Q: Which surface of the target does this nanobody cover? The target is an SCP domain-containing protein from Actinomycetes.

Target sequence: MNSQRSKAGCRAVRANSALQTAAQRHSADMAAKDYFSHTSKDGRTFADRIRAAGYRGSTIGENIAAGQSTASAVMRSWMASSGHRANILNCSFTALGVGHATGGSYGHYWTQDFGG

Starting nanobody: EVKLVESGGGLVQPGGSLRLSCAASGGTFSTDTMGWYRQTPGKQRDLVADIGSGGDTDYGDSVKGRFTISRDNTKNTVYLQMNSLKPEDTAVYYCARLAVVERRGSGIAIMYWGQGTQVTVSS

Here is the predicted structure of the unmutated complex.
Amino acid sequence: MNSQRSKAGCRAVRANSALQTAAQRHSADMAAKDYFSHTSKDGRTFADRIRAAGYRGSTIGENIAAGQSTASAVMRSWMASSGHRANILNCSFTALGVGHATGGSYGHYWTQDFGG
Amino acid sequence: EVKLVESGGGLVQPGGSLRLSCAASGGTFSTDTMGWYRQTPGKQRDLVADIGSGGDTDYGDSVKGRFTISRDNTKNTVYLQMNSLKPEDTAVYYCARLAVVERRGSGIAIMYWGQGTQVTVSS
């Protein structure tokens, strides 16, 4: 991911433990409860989940995907999608957390949570 | 598109109360985290209180027990009730909105700020 950001002139994002916790929890929840959405079944938005994990930022983003079995496959899919690519290439982000879980109807669930 | 208009600031004596209001327009208010920050000259904006889309609240340590944040999603408005005011509460208070936009597996939330309202606590 940071290679793609460098090509766009953005600084690299750094791993952030709060964002990692939020992203992993969301991927696990989607897999366990078999749904695919930025909104959890308890009504929380992605911003709510990130805030609950202890992260505060002026810009927050989230990408999700389901079905891809490898990180490289999901990155390729995200870079081919204008909405997902826009988050990846948003130079305002400075922090990242990534989640992956297996299960559910799609087999694999991925989450990127961004902060700036 | 997104606009935030604060009101309710002013001059008050120590021990007094004020109620700040922030009317929001644009976007979907009910999904957003709303908050109040304050700033004194030469310092960064500090969190006073925020309230999530589901109503859960968080407060800065210096205001716990004295200030209460609330929201009214039917009026797209967030409030800050400030009681037992102290001189150190003197600041410009800013409404903040973390506006959420989601599309097909991608989402972004961006912080928007109001113009600020002056609160002065002085005898």
């Amino acid at each position: 991911m940071n290679s793609q950001r460098s090509k766009a002139g953005c600084r690299a994002v750094r791993a952030n433990s709060a964002l990692q916790t939020a992203a992993q929890r969301h991927s696990a929840d989607m897999a366990a409860k078999d749904y695919f959405s930025h909104t959890s079944k308890d009504g929380r938005t992605f911003a709510d989940r990130i805030r609950a994990a202890g992260y505060r930022g002026s810009t927050i983003g989230e990408n999700i995907a389901a079905g891809q079995s490898t990180a490289s496959a999901v990155m390729r899919s995200w870079m081919a999608s204008s909405g997902h690519r826009a988050n990846i290439l948003n130079c305002s982000f400075t922090a990242l957390g990534v989640g992956h879980a297996t299960g559910g109807s799609y087999g694999h669930y991925w989450t990127q949570d961004f902060g700036g | 598109e997104v606009k935030l208009v604060e009101s309710g600031g002013g001059l008050v004596q120590p021990g007094g109360s004020l109620r700040l209001s922030c009317a929001a327009s644009g976007g979907t208010f009910s999904t957003d985290t709303m908050g109040w920050y304050r700033q004194t000259p030469g310092k960064q904006r500090d969190l006073v209180a925020d309230i999530g889309s589901g109503g859960d609240t968080d407060y800065g340590d210096s205001v716990k027990g004295r200030f209460t944040i609330s929201r009214d999603n039917t009026k797209n408005t967030v409030y800050l009730q400030m009681n037992s005011l102290k001189p150190e509460d003197t600041a410009v208070y800013y409404c903040a909105r973390l506006a959420v936009v989601e599309r097909r597996g991608s989402g972004i939330a961006i912080m928007y700020w109001g113009q600020g309202t002056q609160v002065t606590v002085s005898s």

A: It covers a strand, S58 to I64, and the helices and loops around it. The binder's CDR3 pairs with that strand backbone to backbone and reaches target H38 and F46, while CDR2 meets a charged patch made of target D48, R51 and R56. Numbering is sequential along each chain, with no antibody scheme. All structures and binding changes here are computed predictions, not laboratory measurements.

Q: Does the binder edit set D58→N/L98→Y/G107→P leave binding intact?

A: No, predicted binding is severely impaired, and the start remains the working design. The variant cannot be placed reliably, so its contacts are unknown. Originally, binder D58 forms a salt bridge with target R56, L98 rests on target I60, and G107 pairs with the backbone of target E62. Asparagine removes a charge, tyrosine adds bulk and proline lacks a backbone NH, so any of them could contribute.

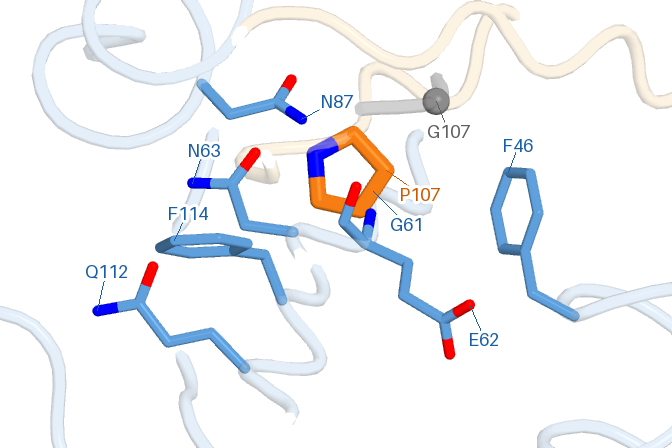
G107→P laid onto the earlier pose, with the old residue gray, the new one orange, and target residues including F46, E62 and N87 blue. Here and below, any dashes link polar atoms that lie close in one sampled model; the discussion ignores those that don't recur across predictions.

Q: How does G54→V compare with the working design in affinity?

A: It is predicted to outperform it, and is carried forward. The glycine in CDR2 has no lasting contact, whereas valine lies against target G43 and R44. That added packing probably outweighs a new close approach between two acids, binder D56 and target D48.

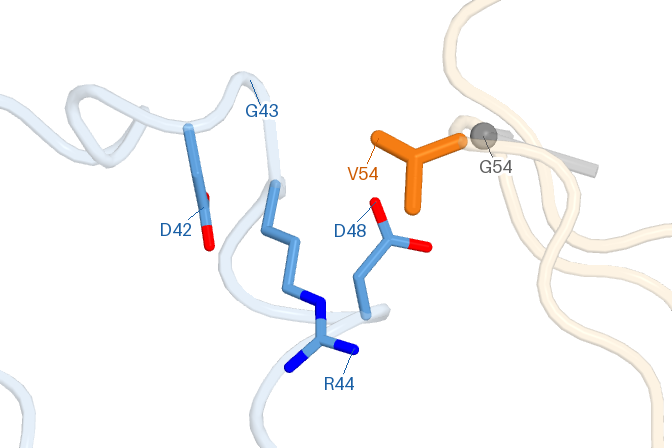
G54→V beside target D42, G43, R44 and D48.

Q: Does G107→A disrupt association with the target?

A: No, modelled association is about the same, and the edit is not kept. Alanine preserves this CDR3 position's backbone hydrogen bonds to target E62 and N87 and adds packing against H38 and F46. However, binder E102 and A109 lose contact with F46, so gains and losses may cancel.

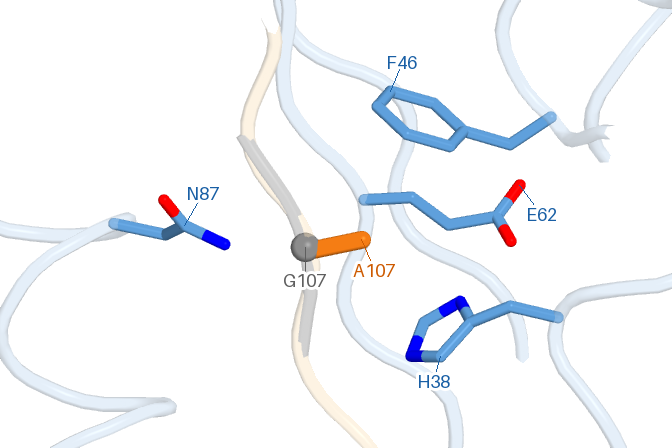
G107→A with target H38, F46, E62 and N87.

Q: How does binding shift, if at all, with T33→I?

A: It shifts upward in the prediction, and I33 joins the working design. Threonine in CDR1 only grazes target D48 and R51, while isoleucine settles against A47 and R51. An alanine methyl and the carbon stem of an arginine offer nonpolar surface even within a charged patch, which plausibly suits isoleucine.

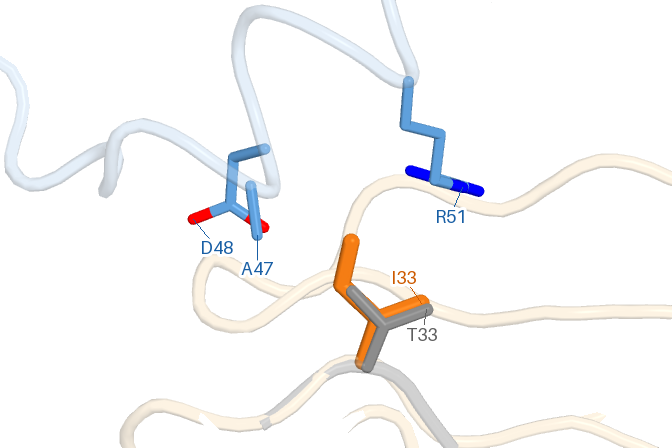
T33→I near target A47, D48 and R51.

Q: With I33 in place, does G107→A leave binding intact?

A: Yes, computed binding is essentially untouched, and glycine stays. Alanine again meets target H38 and F46. Binder E102 gives up its contact with F46 and gains a hydrogen bond to target T39, apparently another even trade.

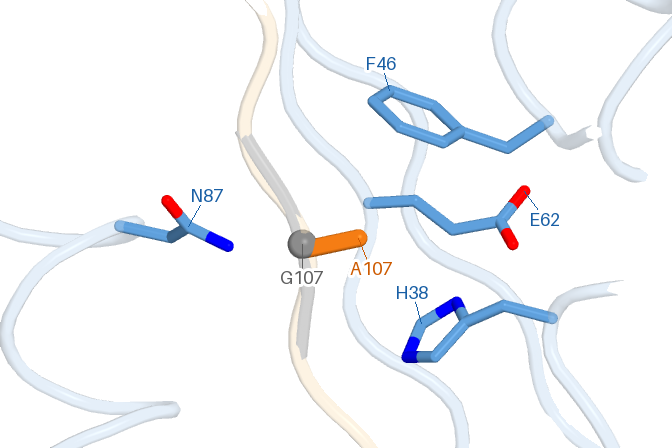
G107→A in the I33 design, among target H38, F46, E62 and N87.

Q: How does the affinity of I33→Y/E102→Y compare with the working design's?

A: It is predicted to fall far short, so neither edit is kept. In CDR3, Y102 touches target H38 and F46 as glutamate does. Y33 keeps target R51 but loses A47, and binder D50 and D56 lose their salt bridges to R51. A large ring at 33 may disturb that charged network, though the two edits cannot be separated.

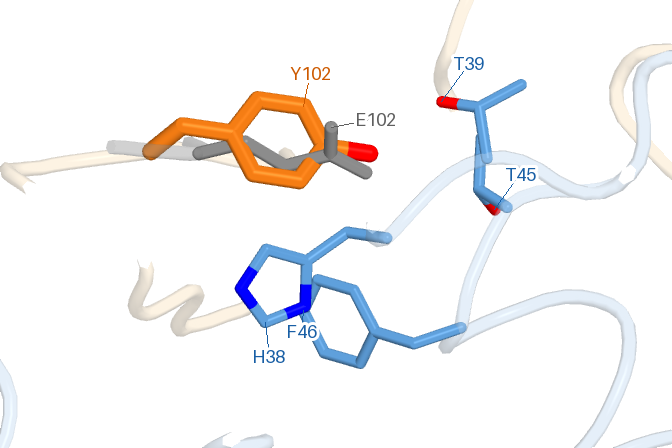
E102→Y alongside target H38, T39, T45 and F46.

Q: Does L98→Y alone disrupt association?

A: Yes, modelled association is badly disrupted, and leucine stays. This CDR3 leucine sits against target I60. Tyrosine still reaches I60, and also touches target G57 and hydrogen-bonds to its backbone. The contacts alone do not explain the loss; perhaps a long, rigid ring with a polar tip fits this spot poorly.

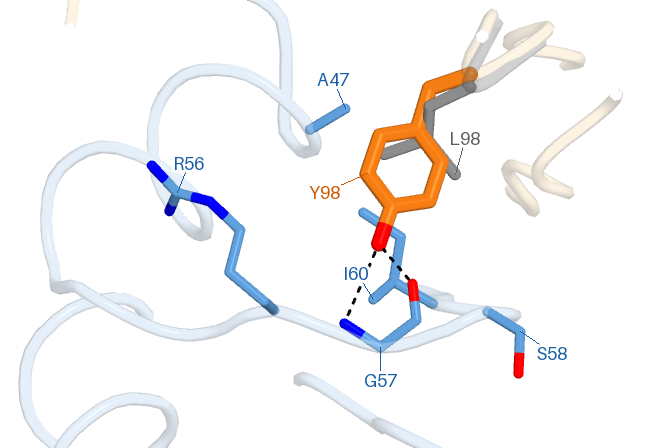
L98→Y with target R56, G57, S58 and I60.

Q: Which way, if any, does binding move with S53→Y/M111→Q?

A: It moves sharply downward in the prediction, and both edits are dropped. In CDR2, tyrosine keeps the backbone hydrogen bond to target D48 and touches G43, but forfeits serine's side-chain bond to D48. In CDR3, Q111 retains methionine's backbone pairing and packing with target S58. The lost serine bond is the more visible suspect, although this design does not isolate it.

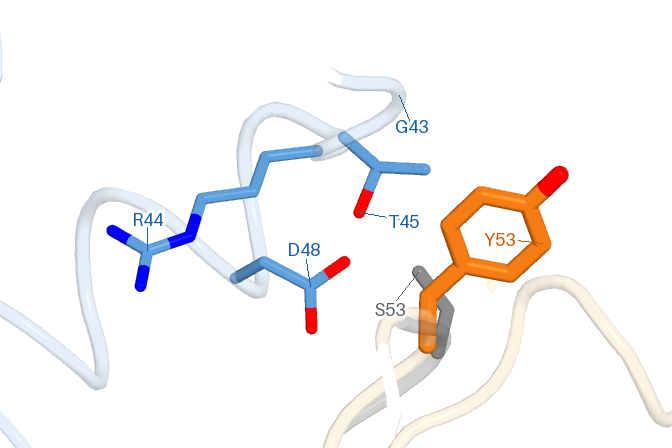
S53→Y next to target G43, R44, T45 and D48.

Q: Does T31→K/E102→M leave binding intact?

A: Yes, and predicted binding improves, so both edits are carried forward. The contacts offer little explanation: position 31 in CDR1 only brushes target T45 either way, and M102 lies on target H38 and F46 as E102 does. An uncharged, flexible methionine may suit those rings better than a carboxylate, but lysine could share the credit.

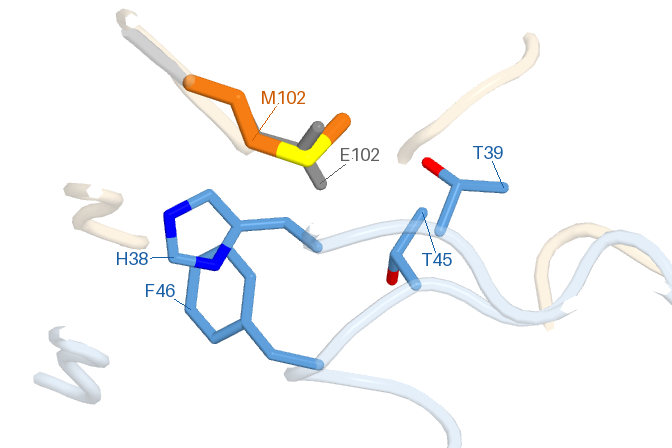
E102→M beside target H38, T39, T45 and F46.

Q: How does S53→D measure up against the working design?

A: Its predicted affinity falls short, and serine stays. Serine hydrogen-bonds to target D48. Aspartate bonds to target T45 instead and puts a negative charge beside D48. Trading a hydrogen bond for repulsion probably costs more than the extra packing elsewhere returns.

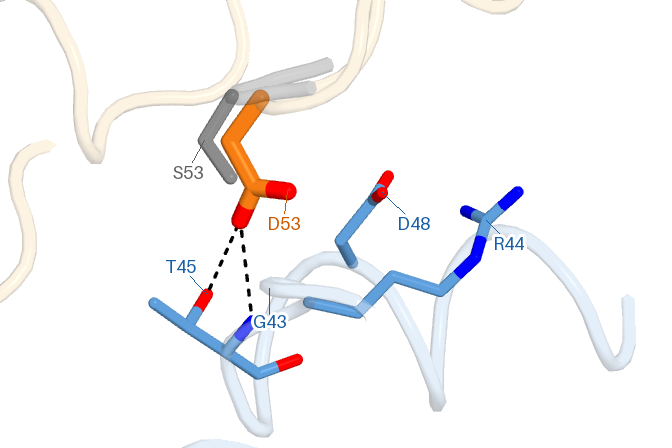
S53→D among target G43, R44, T45 and D48.

Q: Does S106→R disrupt the binder's association?

A: No, computed association is practically unaffected, and the working design stands. This CDR3 serine lies against target G83 and H84, with its backbone bonded to H38. Arginine keeps the H38 bond and adds hydrogen bonds to target N87 and the G83 backbone. It loses the H84 packing, however, and binder I108 comes off target T59, which may offset the gains.

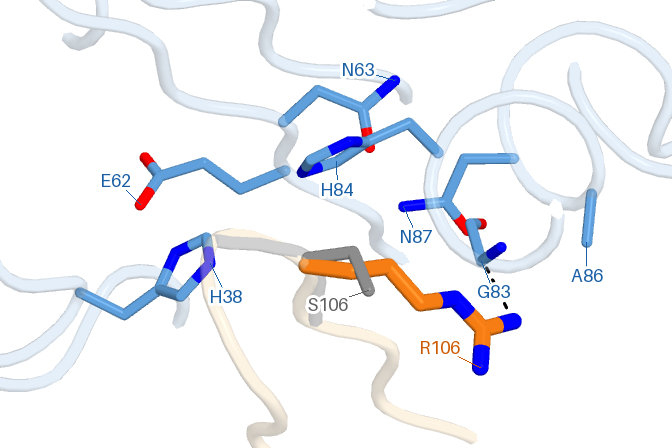
S106→R with target H38, G83, H84 and N87.

Q: How does binding shift, if at all, with I33→V/M102→W/G105→N?

A: It is predicted to shift downward, so none is kept. V33 retains target A47 and R51 and adds D48, while W102 retains target H38 and F46 and adds T45. In CDR3, N105 still bonds to target H38 and H84 but loses glycine's backbone pairing with I64. Glycine may allow a shape that this pairing needs, though the other size changes could also matter.

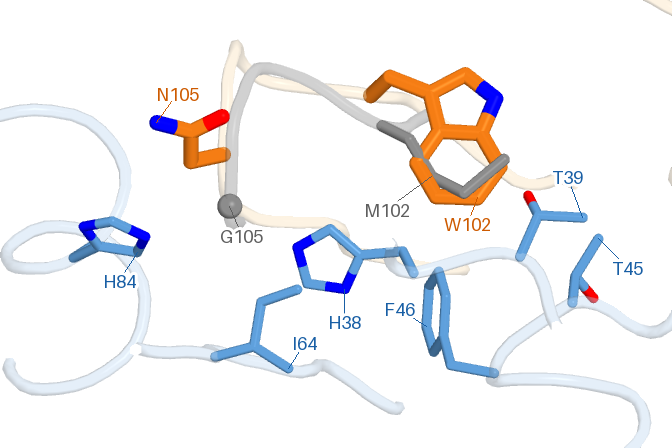
G105→N and M102→W near target H38, T45, F46, I64 and H84.

Q: Is binding left intact by L98→F/S106→R/A109→S?

A: No, modelled binding is greatly impaired, and the design is set aside. F98 loses target I60 and only skims G57. R106 adds contact with target N87, and S109 keeps alanine's contact with target F46 and backbone pairing with I60. Since S106→R alone is about neutral, suspicion falls mainly on position 98, though a polar serine beside F46 may contribute.

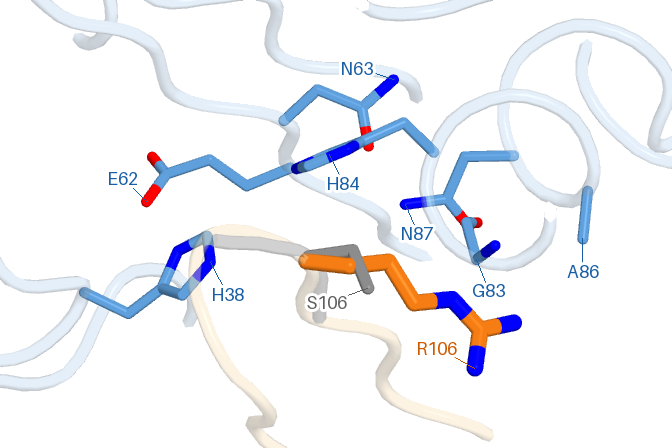
S106→R in the three-edit design, beside target H38, G83, H84 and N87.

Q: Where does I33→H/L98→N stand in affinity relative to the working design?

A: It falls far below it in the prediction and is not kept. No dependable bound arrangement emerges, so there are no new contacts to read. Both edits make an aliphatic side chain polar, presumably weakening the packing of binder 33 on target A47 and R51 and of binder 98 on target I60.

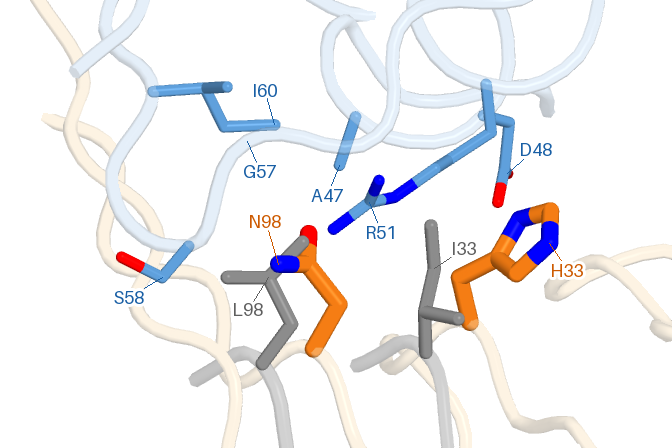
I33→H and L98→N with target A47, D48, R51, G57 and I60.

Q: Does L98→H disrupt association?

A: Yes, predicted association is weaker, and leucine stays. Histidine hydrogen-bonds to the backbone of target G57 and S58 but leaves I60, which binder A109 now touches. As with tyrosine, new polar bonds seem a poor substitute for leucine's nonpolar fit.

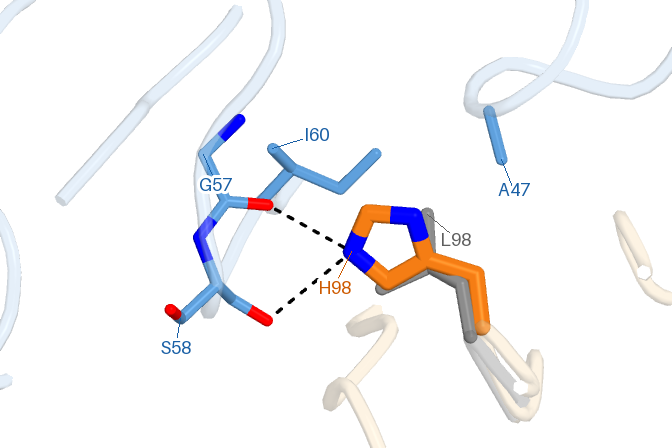
L98→H near target A47, G57, S58 and I60.

Q: What shift in binding, if any, comes with R103→G/G107→A/I110→R?

A: The computed shift is upward, and all three CDR3 edits enter the working design. Before and after, position 103 hardly reaches target H38, and 110 hardly reaches target S58 and T59. A107 adds its packing on target H38 and F46, this time with no neighbor losing F46, while binder M102 gains target T45 and A109 gains target I60. The loop may sit more snugly, but alanine alone is neutral in earlier designs, so the credit belongs to the combination.

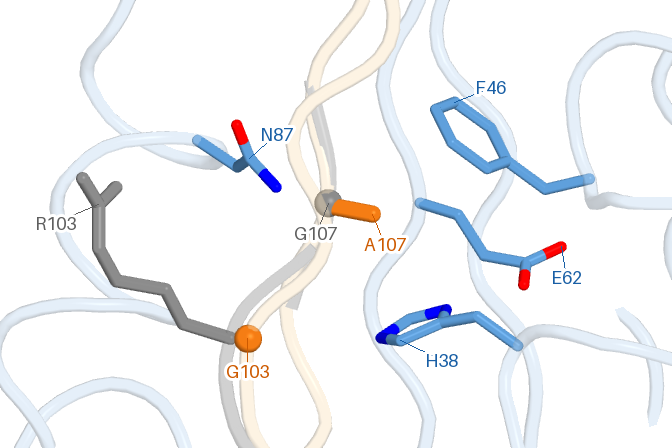
G107→A and R103→G alongside target H38, F46, E62 and N87.

Q: Does I33→Q/I51→L/V54→D leave binding intact?

A: No, predicted binding drops steeply, and the working design is unchanged. Q33 keeps isoleucine's packing and adds hydrogen bonds to target D48 and the A47 backbone. Binder position 51 in CDR2 remains marginal to the interface. D54 loses valine's contact with target G43, sits near the like-charged target D48, and forms a salt bridge with target R44 as binder D56 loses its own. Crowded acids are a plausible cause, but the edits are not isolated.

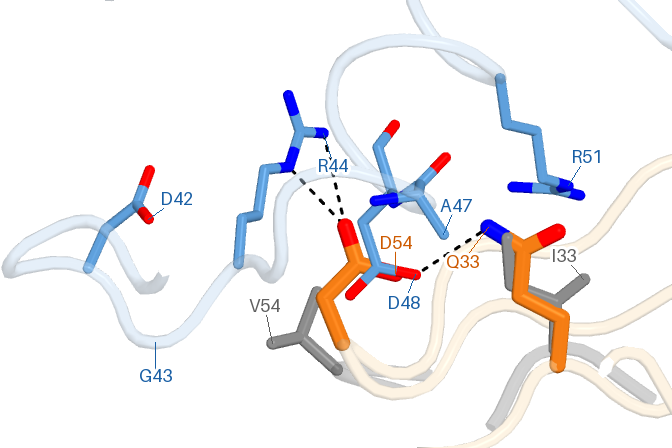
I33→Q and V54→D among target G43, R44, A47, D48 and R51.

Q: Which design is best overall?

A: It is the one carrying T31→K/T33→I/G54→V/E102→M/R103→G/G107→A/I110→R. It is predicted to bind far better than the start, and its interface is modelled with confidence.

Final sequence: EVKLVESGGGLVQPGGSLRLSCAASGGTFSKDIMGWYRQTPGKQRDLVADIGSVGDTDYGDSVKGRFTISRDNTKNTVYLQMNSLKPEDTAVYYCARLAVVMGRGSAIARMYWGQGTQVTVSS

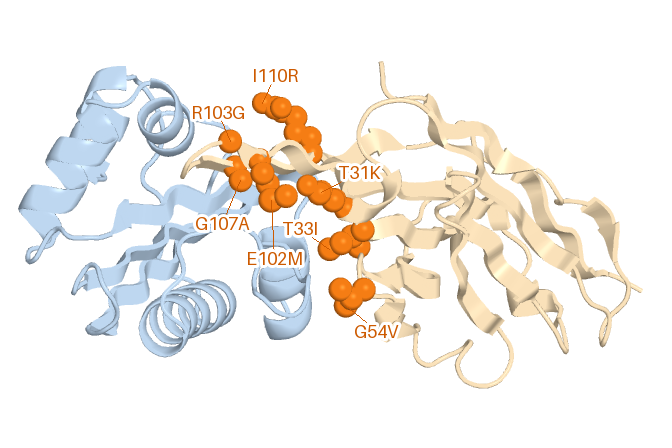
The whole final complex, with the target pale blue, the binder pale orange, and side chains that differ from the start as orange spheres.

Q: What does this target want from a binder?

A: The predictions favor a CDR3 that runs along the target strand, with the backbones of binder 105, 107, 109 and 111 paired to target I64, E62, I60 and S58. Small residues suit this stretch: glycine at 105, glycine or alanine at 107, and alanine at 109. Nonpolar side chains flank it, with binder L98 on target I60, V100 and M102 on target F46, and I108 on target T59 and F93.

At the charged patch, they favor binder D50, D56 and D58 facing the target arginines R44, R51 and R56, and a serine at 53 bonded to target D48. Branched aliphatic residues, isoleucine at binder 33 and valine at 54, each improve predicted binding by themselves.

They disfavor tyrosine or histidine at binder 98 and an acid at 53. Other replacements at 98, aromatic or polar residues at 33, tyrosine at 53, aspartate at 54, asparagine at 105 and proline at 107 also look unfavorable, though that evidence comes from combined edits. On this surface, added hydrogen bonds alone do not raise predicted affinity, whereas modest nonpolar packing that preserves the backbone pairing and salt bridges can.